# Nanobody substitutions against a CutA homolog

The target was a protein CutA homolog from Ecdysozoa, possibly a single domain of it.

Target sequence: MDRETTCLFSTGTHSVSYVTTPSDEVATKLAEGLLSQNLAACVNIIPGVKSVYKWEGKVNTDTEHMMIIKSRTSRLEDMTKWIRENHPYEVCEVISMPITQGNPPYLQWISDNVPPK

Starting nanobody: DVQLVESGGGLVQPGGSLRLSCAASGFTSNKYVLGWFRQAPGKEREFIGAITLALGATFYAVSEWGRFTISRDNSKNTLYLQMNSLRPEDTAVYYCAAARFGIHRSQLLFDYWGQGTLVTVSS

The site on the target combined helical residues around Lys29 and Asn86, strand residues including Tyr53, Trp55, Asp62 and Glu64, and loops carrying Pro22 and His87 to Val91. Numbering is sequential along each chain and follows no antibody scheme. All structures and binding outcomes here were computed, and none was measured. Each variant was built on the baseline, meaning the best design up to that point, and compared with it.

## Lysine in place of Ala54, asparagine in place of Gly56, glycine in place of Ile103

In CDR2, Ala54 rested on target Asn86 and Gly56 grazed Lys29, while Ile103 in CDR3 lay against target Val91. The variant was predicted to bind about as well as the baseline and was dropped. The nanobody shifted, gaining backbone hydrogen bonds to target Ser23, Lys29 and Glu90 but losing those from CDR1 to Arg84, Glu85 and His87. Gains and losses may have cancelled.

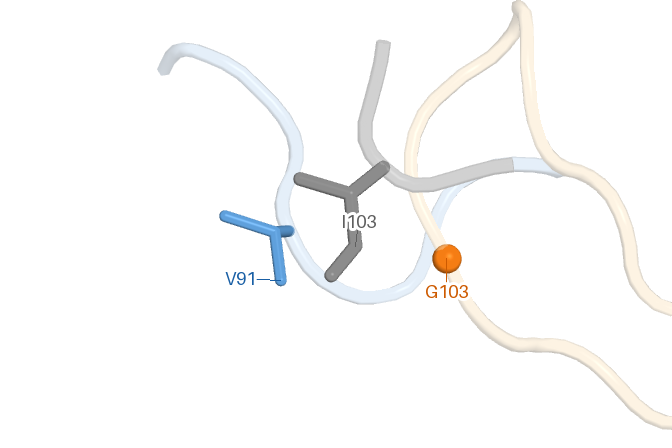
Glycine in place of Ile103 beside target Val91, with the old side chain gray, the new residue orange and the target blue. Each close-up shows one of several predicted models, with close polar atoms joined by dashes; the discussion ignores those that don't recur across predictions.

## Isoleucine in place of Arg100

Arg100 of CDR3 formed a salt bridge with target Glu90. With this substitution alone, the nanobody was predicted to bind far worse. No reliable pose emerged, but isoleucine cannot pair with a carboxylate, so losing the bridge was the likely cause.

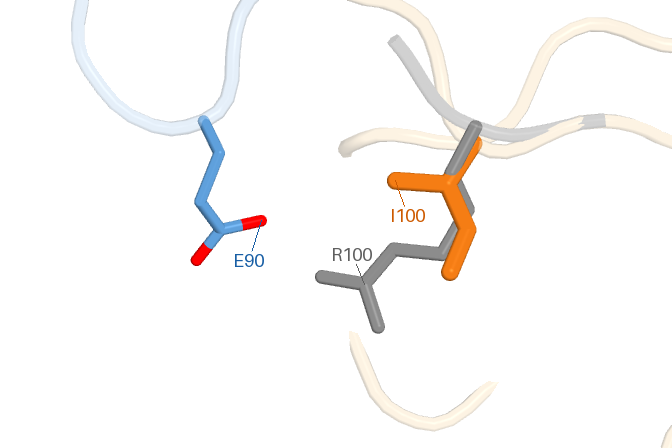
Isoleucine in place of Arg100 near target Glu90, with the variant laid onto the baseline pose.

## Tyrosine in place of Phe101, alanine in place of His104

Phe101 nestled against target Pro22, Pro88 and Tyr89. His104 touched target Tyr53 and Trp55, with a backbone hydrogen bond to the former. The pair was predicted to bind worse, and its placement was uncertain. Either an added hydroxyl among the prolines or the missing histidine ring could have been responsible.

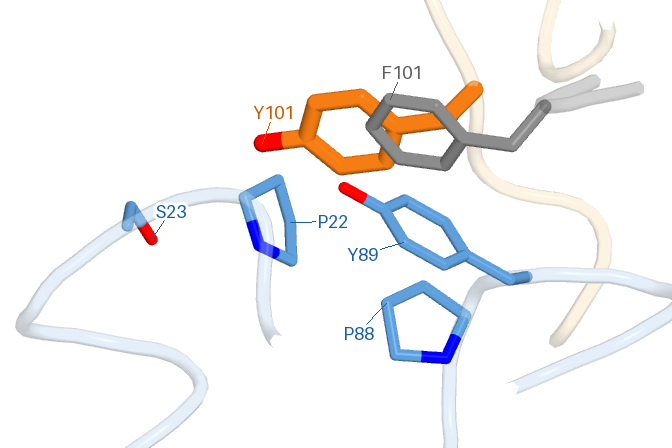
Tyrosine in place of Phe101 among target Pro22, Ser23, Pro88 and Tyr89.

## Tryptophan in place of Lys31, tyrosine in place of Leu55, valine in place of Arg105

Lys31 in CDR1 hydrogen-bonded to the target backbone at Arg84 and His87, and Leu55 leaned on target Lys29, Leu30 and Asn86. Arg105 contacted target Tyr89 and formed salt bridges with Glu64 and Glu93. This variant was predicted to bind far worse. Lost polar contacts and crowding of the helices were both plausible, but without a dependable pose the cause stayed open.

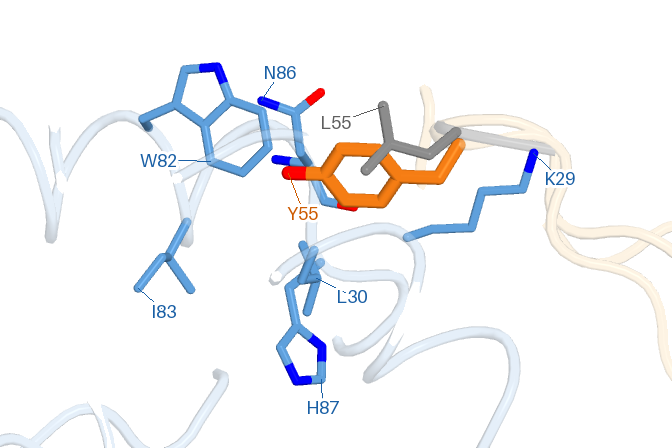
Tyrosine in place of Leu55, overlaid on the baseline pose near target Lys29, Leu30 and Asn86.

## Methionine in place of Ala57

Ala57 sat against target Glu25, Val26 and Lys29. The methionine variant was predicted to bind far worse and could not be placed with confidence. The helix probably left too little room for a long side chain.

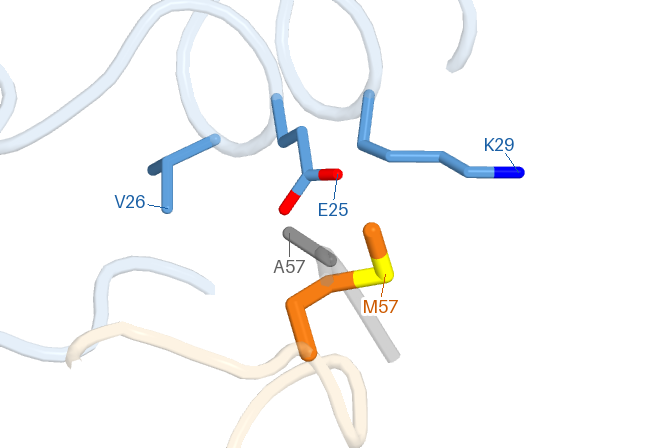
Methionine in place of Ala57 beside target Glu25, Val26 and Lys29.

## Asparagine in place of Gly56, tryptophan in place of Phe101, alanine in place of Asp111

Gly56 only brushed target Lys29, Phe101 covered target Pro22, Pro88 and Tyr89, and Asp111 had no lasting partner on the target. The combination was predicted to bind better and became the baseline.

Trp101 kept the same neighbours and added a hydrogen bond between its backbone and that of target Glu90. Asn56 and Leu55 gained backbone hydrogen bonds to target Lys29, Ala57 lost target Val26, and Ala111 still made no steady contact. The larger ring and new bonds may have seated both loops better, though no substitution could be credited individually.

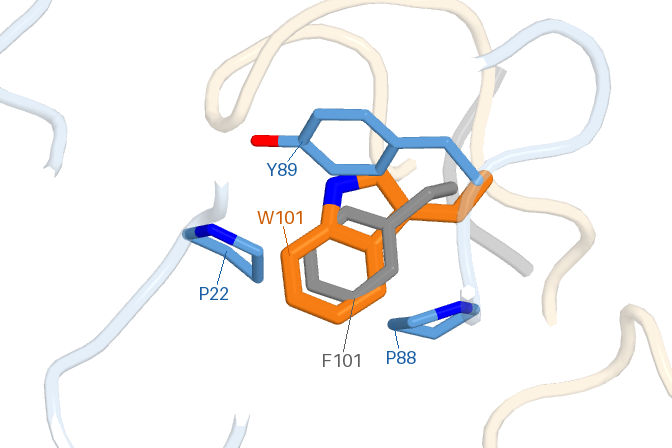
Tryptophan in place of Phe101 against target Pro22, Pro88 and Tyr89.

## Arginine in place of Ile103

Ile103 lay on target Val91. With arginine there, the nanobody was predicted to bind better, and the substitution was carried forward. Arg103 still touched Val91, while the nanobody's His104 stopped packing against target Glu64, so contacts did not explain the gain. Extra positive charge may have suited this acidic site.

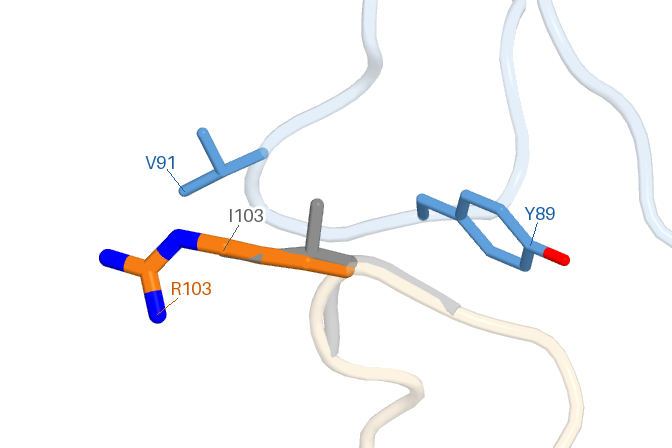
Arginine in place of Ile103 near target Tyr89 and Val91.

## Arginine in place of Trp101, isoleucine in place of His104, tyrosine in place of Gln107

Trp101 occupied the patch formed by target Pro22, Pro88 and Tyr89. His104 now touched target Tyr53 and hydrogen-bonded to Glu64, and Gln107 met target Trp55. The resulting design was predicted to bind far worse.

In a shifted pose, Arg101 bonded to the target backbone at Arg84, Glu85 and His87, and CDR1 lost its bonds there. Ile104 and Tyr107 both met target Trp55, and Tyr107 also bonded to Asn60. These additions apparently could not repay the lost aromatic packing and CDR1 contacts.

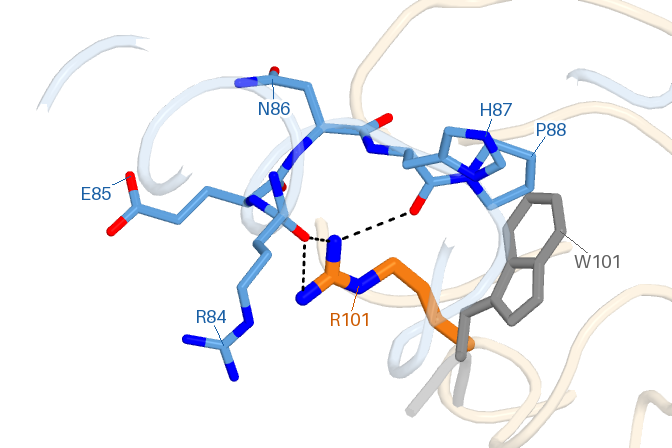
Arginine in place of Trp101 near target Arg84 to Pro88, with the baseline laid onto the new pose.

## Lysine in place of Arg105

Arg105 now lay along target Pro22, Asp62 and Glu64, made backbone hydrogen bonds to Asp62, Glu64 and Tyr89, and bonded to the Thr63 backbone. Predicted binding was essentially unchanged, so arginine stayed. Lys105 kept everything except the Thr63 bond, suggesting that either long, positive side chain could serve.

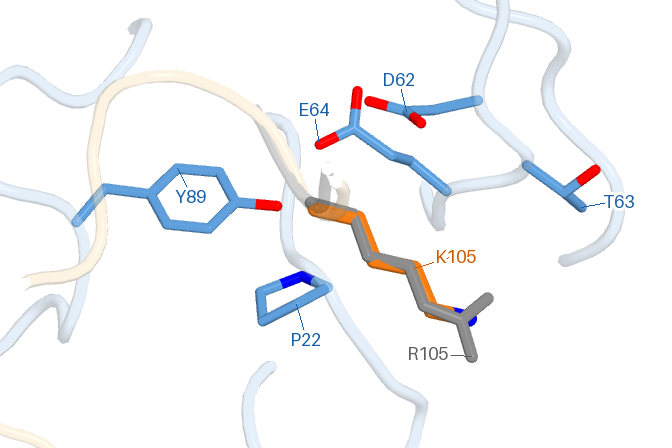
Lysine in place of Arg105 among target Pro22, Asp62, Thr63, Glu64 and Tyr89.

## Lysine in place of Ala54, tyrosine in place of Gly102

Ala54 touched target Asn86, and Gly102 paired its backbone with those of target Glu90 and Val91. This variant was predicted to bind better, and both substitutions entered the baseline.

Tyr102 preserved the pairing and laid its ring against target Trp55 and Val91. Lys54 stayed on Asn86, while the nanobody's Leu55 traded that residue for target Val26. The new hydrophobic contact was a plausible explanation, although tyrosine was not tested alone.

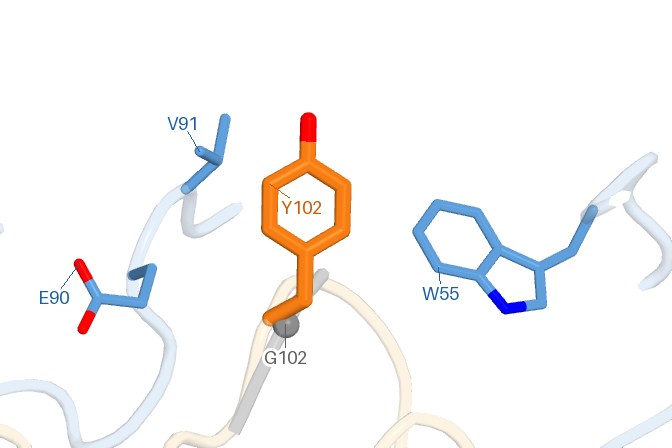
Tyrosine in place of Gly102 with target Trp55, Glu90 and Val91.

## Alanine in place of Thr58, phenylalanine in place of Trp101, glycine in place of Ser106

Thr58 and Ser106 hydrogen-bonded to target Glu25 and Asp62, respectively, through both side chain and backbone. Trp101 covered the target's proline patch. The trio was predicted to bind worse. Their backbone bonds survived and Phe101 kept tryptophan's partners, but both hydroxyl-to-carboxylate bonds vanished. Those losses, the smaller ring, or both probably mattered.

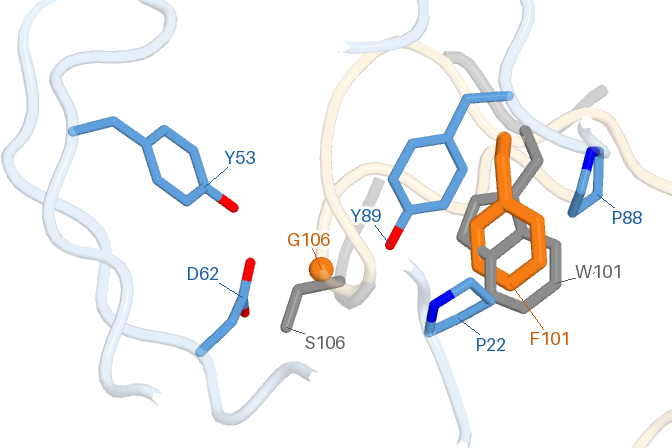
Phenylalanine in place of Trp101 and glycine in place of Ser106, with target Pro22, Tyr53, Asp62, Pro88 and Tyr89.

## Arginine in place of Lys31, glycine in place of Tyr102

Lys31 bonded to the target backbone at Arg84 and His87 and touched Glu90, while Tyr102 spanned target Trp55 and Val91. Predicted binding was worse. Arg31 lost the His87 bond and approached the like charge of target Arg84, and Gly102 gave up the ring contacts and the Val91 bond. Either could have caused the decline.

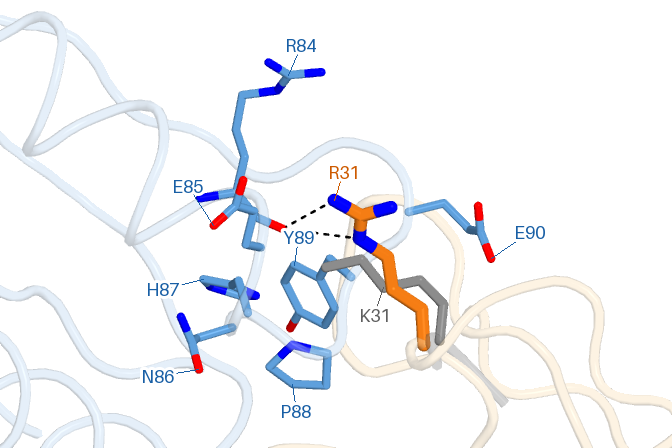
Arginine in place of Lys31 beside target Arg84 to Glu90.

## Glutamine in place of Asn56

Asn56 made a backbone hydrogen bond to target Lys29. The longer amide was predicted to bind about equally well and was not kept. Gln56 made the same bond, which presumably depended little on side-chain length.

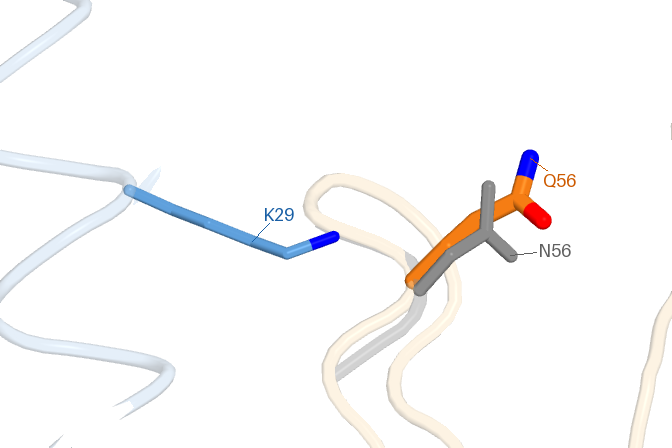
Glutamine in place of Asn56 beside target Lys29.

## Tryptophan in place of Tyr102, tyrosine in place of Arg105

Tyr102 contacted target Trp55 and Val91, and Arg105 ran alongside target Asp62 to Glu64. With both replaced, the nanobody was predicted to bind worse. Trp102 lay on target Glu90 and Val91 but missed Trp55, while Tyr105 kept most contacts but lost the bond to target Thr63. The missing aromatic contact or the loss of charge beside two acids may have been to blame.

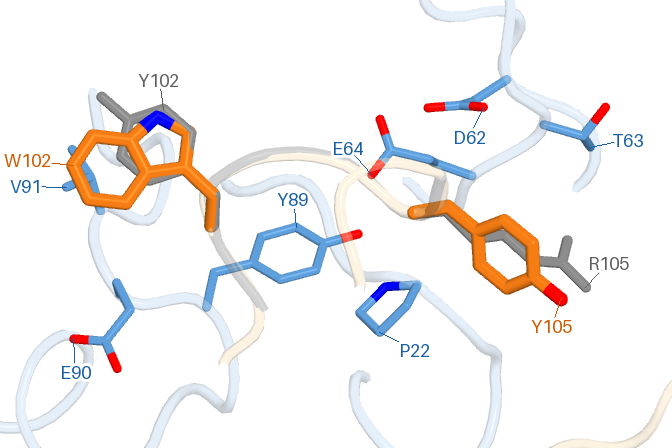
Tryptophan in place of Tyr102 and tyrosine in place of Arg105, near target Asp62 to Glu64 and Tyr89 to Val91.

## Phenylalanine in place of Trp101, isoleucine in place of Arg103, glutamate in place of Leu109

Trp101 sat on the target's proline patch and Arg103 on its Val91, whereas Leu109 had no persistent target contact. This variant was predicted to bind far worse. Partners at all three positions were unchanged, so contacts explained little. Removing a positive charge and adding a negative one may have been unfavorable near an acidic surface, consistent with the earlier result at position 103.

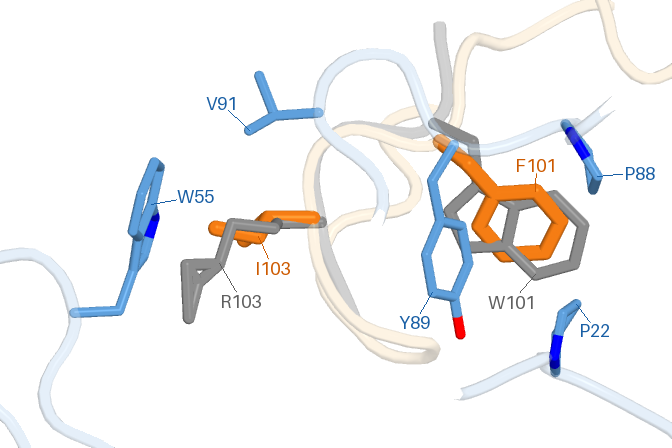
Phenylalanine in place of Trp101 and isoleucine in place of Arg103, with target Pro22, Trp55, Pro88, Tyr89 and Val91.

## Phenylalanine in place of His104

His104 touched target Tyr53 and hydrogen-bonded to Glu64. The variant was predicted to bind much like the baseline, which was retained. Phe104 lost the bond but contacted target Ser51 as well as Tyr53, perhaps an even trade.

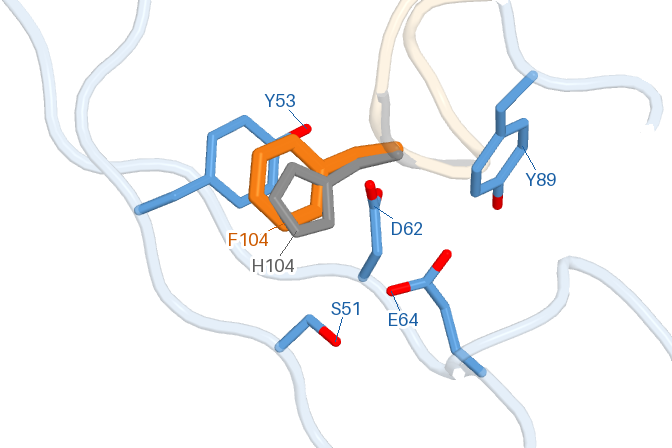
Phenylalanine in place of His104 near target Ser51, Tyr53 and Glu64.

## The final design and what the predictions favored

The best design carried Lys54, Asn56, Trp101, Tyr102, Arg103 and Ala111, and was predicted to bind far better than the starting nanobody.

Final sequence: DVQLVESGGGLVQPGGSLRLSCAASGFTSNKYVLGWFRQAPGKEREFIGAITLKLNATFYAVSEWGRFTISRDNSKNTLYLQMNSLRPEDTAVYYCAAARWYRHRSQLLFAYWGQGTLVTVSS

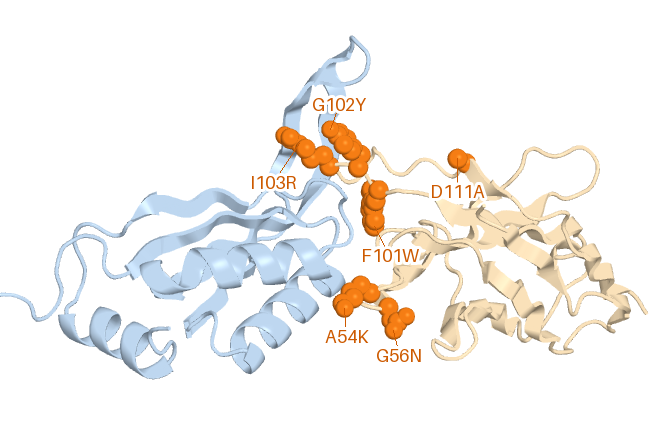
The whole final complex, with the target pale blue, the nanobody pale orange and the substituted side chains as orange spheres.

The predictions favored an aromatic, positively charged CDR3. That meant arginine at 100 for target Glu90, tryptophan at 101 for the proline patch, and tyrosine at 102 for target Trp55 and Val91, although both aromatics arrived alongside other substitutions. Arginine was preferred over isoleucine at 103, while 104 accepted histidine or phenylalanine and 105 accepted arginine or lysine.

Around that core, the favored designs kept Lys31 for the target backbone, a small residue at 57, and hydroxyls at 58 and 106 for target Glu25 and Asp62. The predictions argued most clearly against removing the salt bridge at 100 or adding bulk at 57, and more tentatively against losing the rings at 101 and 102 or making CDR3 more negative.